User: The target is a SiaC family regulatory phosphoprotein domain-containing protein from Bacteroidales.

Target sequence: MGFLVEETKITPFVSIEEGKITMKGRSIPEDSFEFYDPVLRACQDYVLNPPPNTEIIIHLDYVNSGSKKFLTNILTVFEGSYLQGNNYSIKWYYDVDDESIHDLGNDLKGIIKIPIQVILCDD

Starting nanobody, numbered sequentially along its chain: DVQLVESGGGSVQAGGSLRLSCAASGRTLYIPAMAWFRQAPGKEREFVVAIIRYSGSTSYADSVKGRFTISVDNAKDTVYLQMNSLKPEDTAVYYCAADFLDLDDFGDADYWGLGTQVTVSS

Predicted starting complex, target first:
């Protein structure tokens, strides 16, 4: 069964399907714990019986500091599964004017062992 | 919204061992990393070791590498610090810390325990 959170002006779209995880939009929730609690629980459930291959696609256009903590935590959950032998890849998209998102992707690439491709979205 | 409680401190002679525990309670799902710091009298608090809870990746201060081992039991929200080959220089109050803004910089934590005393006699 999949997991879906609809995008709002201050919270991202999140989709967790077998083999494909997508996060997209703006992440500036007023209560980051409240927003991310169900997302993190769904990620923890996913890694109990993961498919052999999972693509994680992230395209955020603003991330506040509270959201950065939860995003990093989410990636370490999948990293734990990756280190156990399950295959994951991360595509991290950034827009041309977004140095902050570009830098975050590169920072995560340096500390998360799952392969991360930092990709310019040219539109 | 997170409480950290250390235990396992005490007195030991040089060369001995101690095992510290830090039990976390509250909203612990949101904490990707936990760490140990220590502070000797008259000195600044210094980093000892950190662990990323879900991946098990660790980072040790050079002064303890090879002698100290951190581990985590995520089912109990507890981290452990096994301290071997203890030296008088390891004498300090050991603090558990959690909820870091940046996983490659453990200098700022939102939650701290009250600490547990470790005393190593020569």
């Amino acid at each position: 069964m999949g997991f879906l959170v609809e995008e709002t002006k201050i919270t991202p779209f999140v989709s967790i399907e077998e083999g494909k995880i997508t996060m997209k939009g703006r992440s500036i929730p007023e209560d980051s714990f409240e927003f991310y609690d169900p997302v993190l629980r769904a990620c923890q459930d996913y890694v109990l019986n993961p498919p052999p291959n999972t693509e994680i696609i992230i395209h955020l256009d603003y991330v506040n500091s509270g959201s950065k903590k939860f995003l990093t935590n989410i990636l370490t959950v999948f990293e734990g599964s990756y280190l156990q032998g399950n295959n994951y890849s991360i595509k991290w998209y950034y827009d041309v004017d977004d140095e902050s998102i570009h830098d975050l992707g590169n920072d995560l690439k340096g500390i998360i062992k799952i392969p991360i491709q930092v990709i310019l979205c040219d539109d | 919204d997170v409480q950290l409680v250390e235990s396992g401190g005490g007195s030991v002679q040089a060369g001995g061992s101690l095992r510290l525990s830090c039990a976390a309670s509250g909203r612990t799902l949101y904490i990707p990393a936990m760490a140990w710091f220590r502070q000797a009298p008259g000195k600044e608090r210094e980093f000892v070791v950190a662990i990323i809870r879900y991946s098990g990746s660790t980072s040790y201060a050079d002064s303890v590498k090879g002698r100290f081992t951190i581990s985590v039991d995520n089912a109990k929200d507890t981290v452990y610090l096994q301290m071997n080959s203890l030296k008088p220089e390891d004498t300090a109050v050991y603090y558990c810390a959690a909820d870091f803004l940046d996983l490659d910089d453990f200098g700022d934590a939102d939650y701290w325990g009250l600490g547990t005393q470790v005393t190593v006699s020569s």

Expert: All the structures and outcomes here are computed predictions, with no experimental check behind them.

User: What does the binder mutation I52→N in CDR2 do?

Expert: It is predicted to destabilize the complex, so the starting design stays. Neither version can be placed reliably on the target, which leaves no contacts to explain the difference.

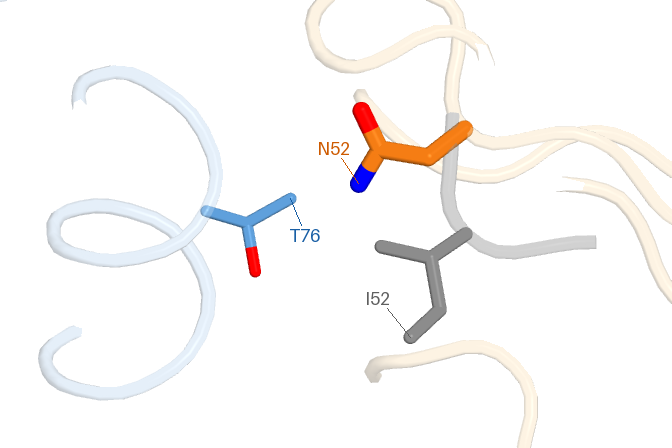
I52→N near target T76, with the old side chain in gray, the new one in orange and target residues in blue. Throughout, dashed lines are the polar contacts of just the one model drawn; the text counts only contacts that most of the models share.

User: What about S57→R, also in CDR2?

Expert: This candidate is predicted to stabilize the complex and becomes the best design so far. The nanobody now has a defined pose, in which R57 forms a salt bridge with target E79, hydrogen bonds to the backbone of target I111 and rests against target L83 and K113. Arginine offers a reach and charge that serine lacks, apparently outweighing the nearby positive charge of K113.

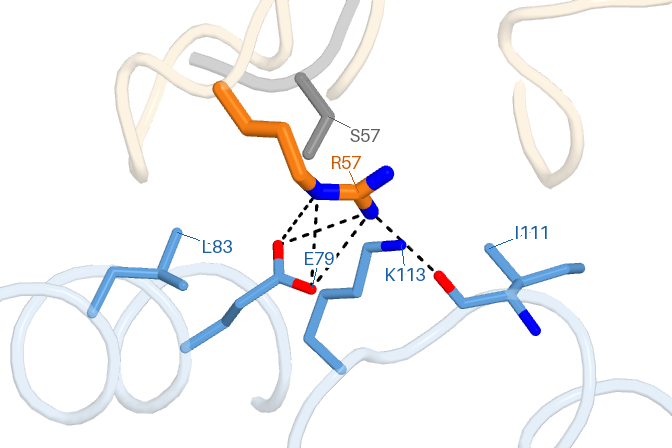
S57→R with target E79, L83, I111 and K113.

User: How does S55→Y/F100→L/L101→F fare?

Expert: A large destabilization is predicted, and the candidate is dropped. Beforehand, binder S55 hydrogen bonds to target E79, while in CDR3, F100 touches target K69 and L101 touches target T72 and I111. Afterward there is no reliable pose. Tyrosine may crowd the area around E79, but any of the mutations could be responsible.

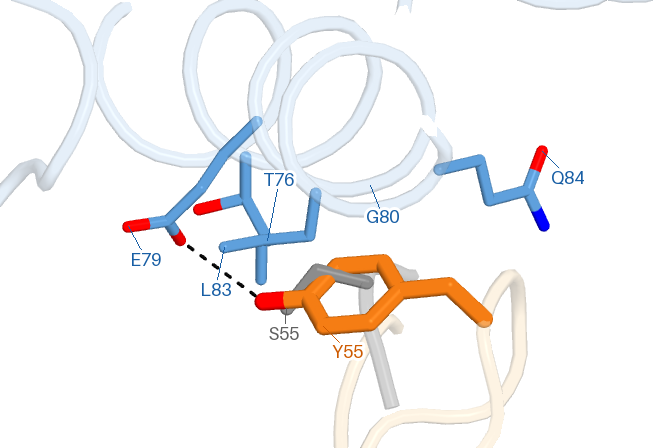
S55→Y with target T76, E79, G80, L83 and Q84.

User: And R27→D/P32→L/F100→Y?

Expert: Together they are predicted to destabilize the complex, so none is kept. In CDR1, R27 has a salt bridge to target D31 and lies against target F33, whereas D27 makes no lasting contact. Binder position 32 trades target N73 for T72 and T76, and Y100 meets target K69 as F100 does. The lost salt bridge is a plausible cost, though it is not isolated.

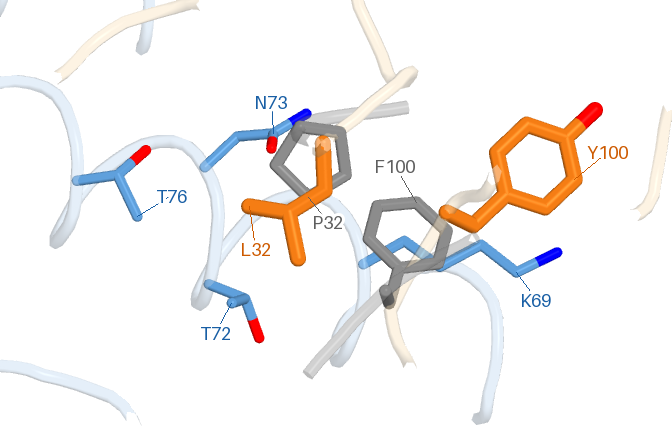
P32→L/F100→Y with target K69, T72, N73 and T76.

User: What happens with L29→Y in CDR1?

Expert: The complex is predicted to be stabilized, and Y29 is carried forward. It keeps leucine's contact with target F33 and the backbone hydrogen bond to target N73, and also reaches target F70. An aromatic ring probably suits these phenylalanines better. Elsewhere, binder Y30 moves from target F33 to K69, binder Y54 and S55 gain contact with target T76, and binder P32 eases away from N73.

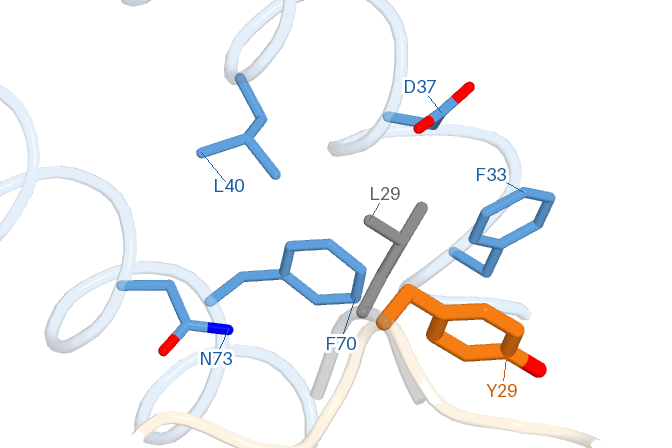
L29→Y with target F33, D37, L40, F70 and N73.

User: What does Y54→N/F100→Y/D102→G do?

Expert: It is predicted to stabilize the complex, making this the best design so far. In CDR2, Y54 simply lies against target N73, T76 and V77, while N54 keeps touching T76 and V77 and hydrogen bonds to T76 and the N73 backbone. In CDR3, Y100 contacts target K69 where F100 by now has no stable partner, and G102 gives up only a marginal touch on target I111. Binder Y30 also gains a hydrogen bond to target S32. The new polar contacts may explain the gain, but the mutations share the credit.

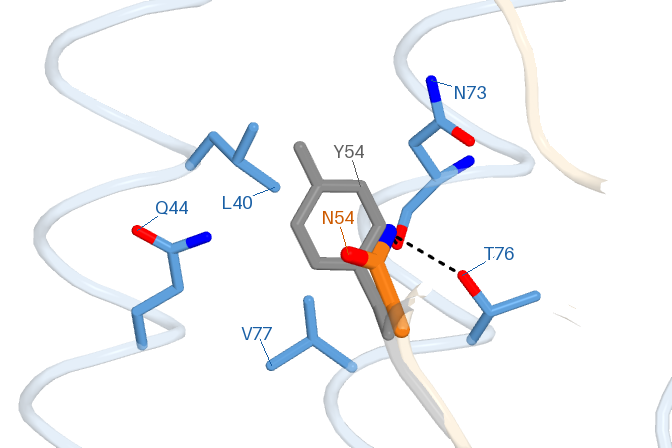
Y54→N with target L40, Q44, N73, T76 and V77.

User: How about P32→A/I52→N/L101→G/D110→S?

Expert: This set is predicted to stabilize the complex, and all of it is kept. The pose shifts. Binder A32 sits against target N73, which proline only grazes, and N52 touches target T76 as I52 does. G101 loses leucine's contact with target I111, and S110 just brushes target K69. Binder Y29 leaves target F33, F70 and N73 for L40 and R41.

I52→N is unfavorable alone in the starting design, so either its effect depends on its surroundings or the other mutations compensate.

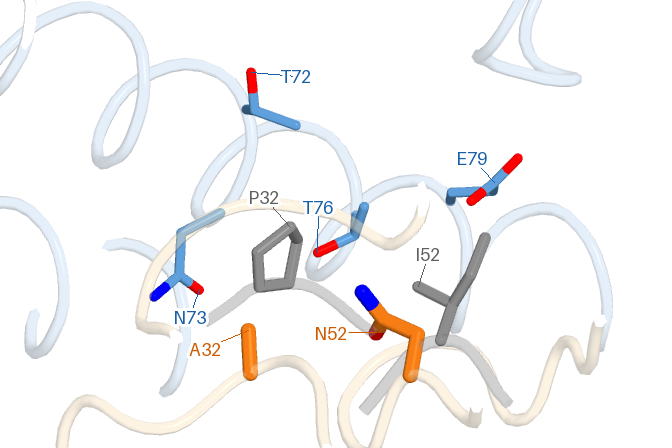
I52→N/P32→A with target T72, N73, T76 and E79.

User: What follows from A32→H?

Expert: It is predicted to destabilize the complex sharply, so A32 stays. Alanine fits against target N73, and with histidine no dependable pose emerges. The ring is probably too large for that space.

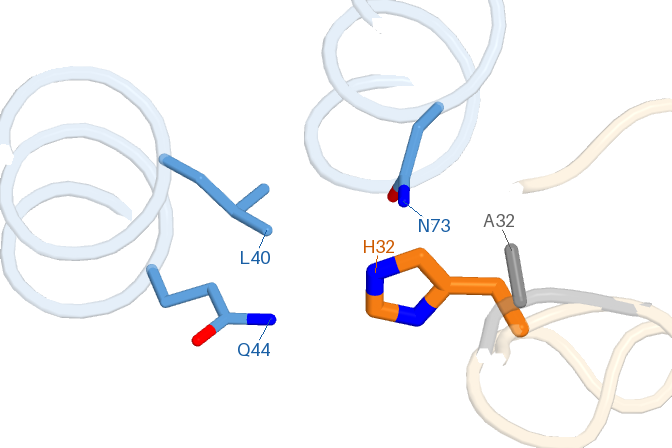
A32→H laid onto the earlier design's pose, with target L40, Q44 and N73.

User: And S55→A?

Expert: Predicted stability is essentially unchanged, and S55 is retained. Either side chain rests on target E79, suggesting that the hydroxyl adds little in this pose. Binder R57 loses its contact with target L83 and its hydrogen bond to target I111, but also escapes the like charge of target K113, which may offset the loss.

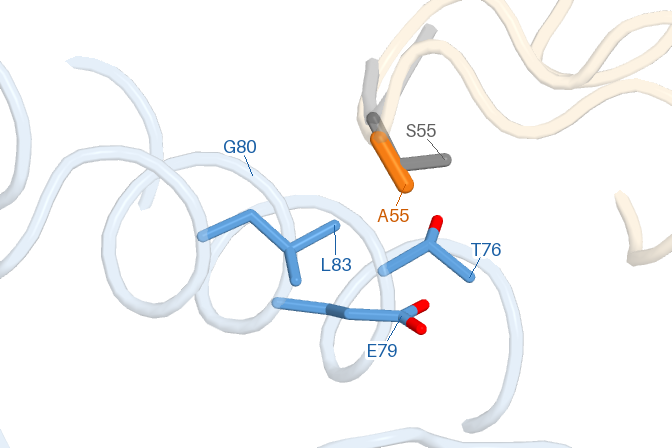
S55→A with target T76, E79, G80 and L83.

User: What is the effect of N54→T?

Expert: Strong destabilization is predicted, and the mutation is discarded. N54 hydrogen bonds to target T76 and to both the side chain and backbone of target N73, whereas the threonine variant has no settled placement. Threonine is also polar, but its shorter, branched side chain probably cannot reproduce the amide's bonds.

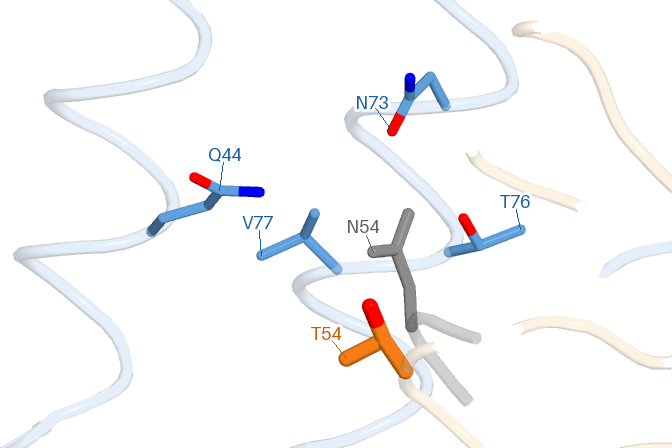
N54→T laid onto the earlier design's pose, with target Q44, N73, T76 and V77.

User: What if it comes as Y29→Q/N54→T?

Expert: The pair is also predicted to destabilize the complex greatly and is not kept. Beyond altering N54, it removes the Y29 side chain, which lies along target L40, R41 and Q44 and hydrogen bonds to Q44. No reliable pose remains. Since N54→T does this alone, the effect of Y29→Q is unclear.

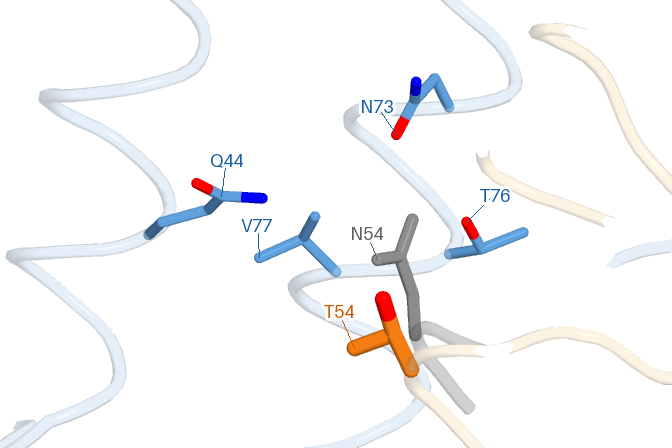
N54→T from this candidate laid onto the earlier design's pose, with target Q44, N73, T76 and V77.

User: How does Y30→A in CDR1 turn out?

Expert: It is predicted to destabilize the complex by a wide margin, so Y30 stays. Tyrosine contacts target F33, D37 and F70 and hydrogen bonds to D37. Alanine keeps only the F33 contact and the backbone hydrogen bond to target N73. Binder Y29 picks up D37, but that apparently cannot make up for the missing ring.

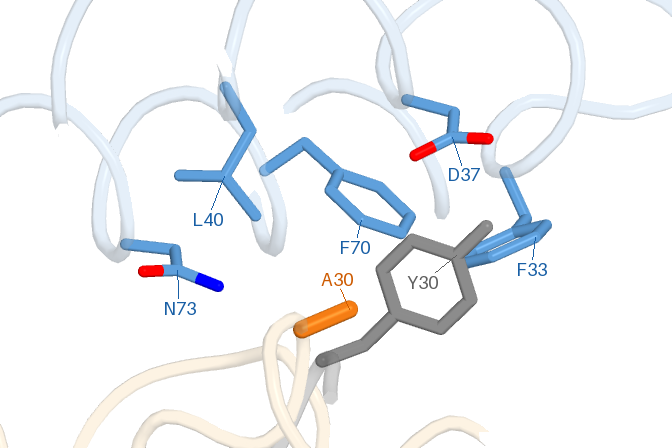
Y30→A with target F33, D37, L40, F70 and N73.

User: What about Y30→F/N54→A/G101→L?

Expert: The prediction is a severely destabilized complex, and the candidate is set aside. It has no trustworthy pose. F30 lacks the hydroxyl that bonds to target D37, A54 lacks the amide that bonds to target N73 and T76, and L101 adds bulk where glycine skims target K69 and T72. Losing N54 is a reasonable suspect, so this does not show that the Y30 hydroxyl is essential.

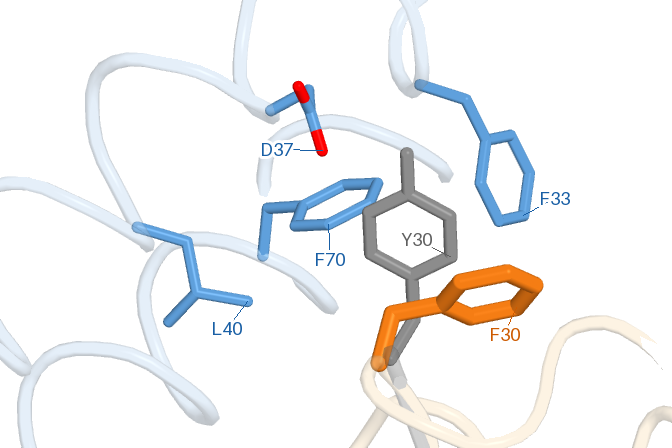
Y30→F laid onto the earlier design's pose, with target F33, D37, L40 and F70.

User: And Y30→N/R57→E?

Expert: These are predicted to destabilize the complex heavily, and neither is kept. Like alanine, N30 holds on to target F33 and N73 but loses D37 and F70. E57 loses all of arginine's contacts, including the salt bridge to target E79, which would be expected to repel it. Both mutations plausibly contribute.

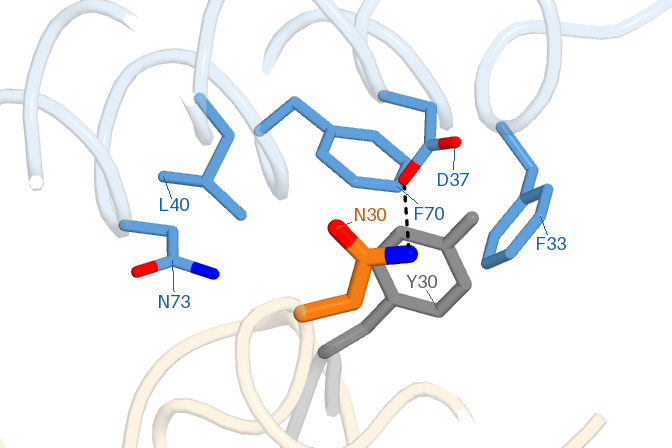
Y30→N with target F33, D37, L40, F70 and N73.

User: What does D104→L/A109→Y in CDR3 do?

Expert: It is predicted to stabilize the complex and becomes the best design so far. Neither new side chain contacts the target consistently, and D104's contact with target I111 disappears. Instead, binder L103 settles against target T72 and I111, and the backbone of binder G102 hydrogen bonds to T72. Meanwhile, binder R27 loses target F33, and binder Y30 loses target D37. The benefit may come indirectly from a rearranged CDR3, but the contacts do not show which mutation causes it.

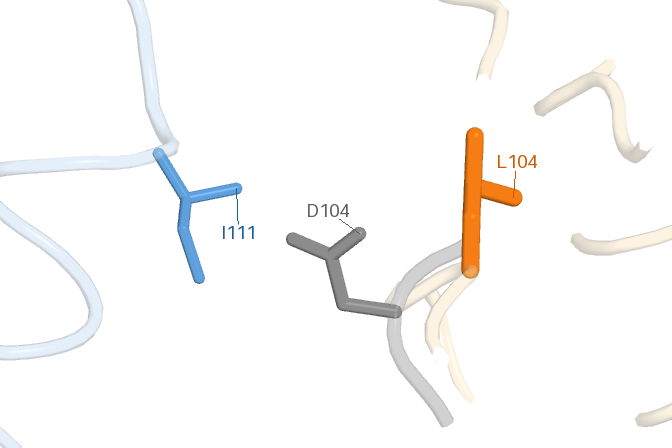
D104→L with target I111.

User: Which design is best overall?

Expert: It is the one carrying L29→Y/P32→A/I52→N/Y54→N/S57→R/F100→Y/L101→G/D102→G/D104→L/A109→Y/D110→S. Its complex is predicted to be far more stable than the starting one, with a confidently modelled interface.

Its sequence is: DVQLVESGGGSVQAGGSLRLSCAASGRTYYIAAMAWFRQAPGKEREFVVAINRNSGRTSYADSVKGRFTISVDNAKDTVYLQMNSLKPEDTAVYYCAADYGGLLDFGDYSYWGLGTQVTVSS

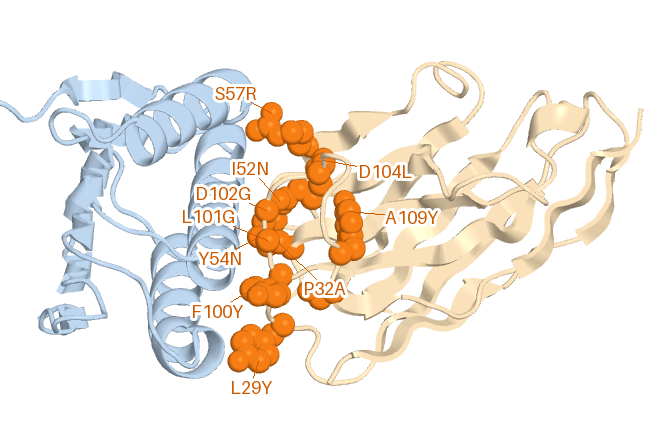
The whole final complex, with the target in pale blue, the binder in pale orange and side chains that differ from the start as orange spheres.

User: What does this target want from a binder?

Expert: The predictions favor covering its helical face with all three CDRs. The clearest preferences in CDR2 are arginine at 57, pairing with target E79 and the I111 backbone, and asparagine at 54, hydrogen bonding to target N73 and T76. Binder N52 also bonds to T76, and either serine or alanine serves at 55.

In CDR1, they favor tyrosines at 29 and 30, which end up against target D37 and R41 and against target F33, respectively, and a small residue at 32 beside target N73.

In CDR3, Y100 lies on target F33, K69 and F70, and L103 on target T72, L108 and I111. Binder D99 forms a salt bridge with K69, supported by hydrogen bonds from binder S110 and the D108 backbone. None of these CDR3 residues is tested alone, so their importance is less certain.

The predictions argue against histidine at binder position 32, threonine at 54 and removing the ring at 30. A negative charge at 57 also looks unfavorable, though that evidence comes from a combined mutation.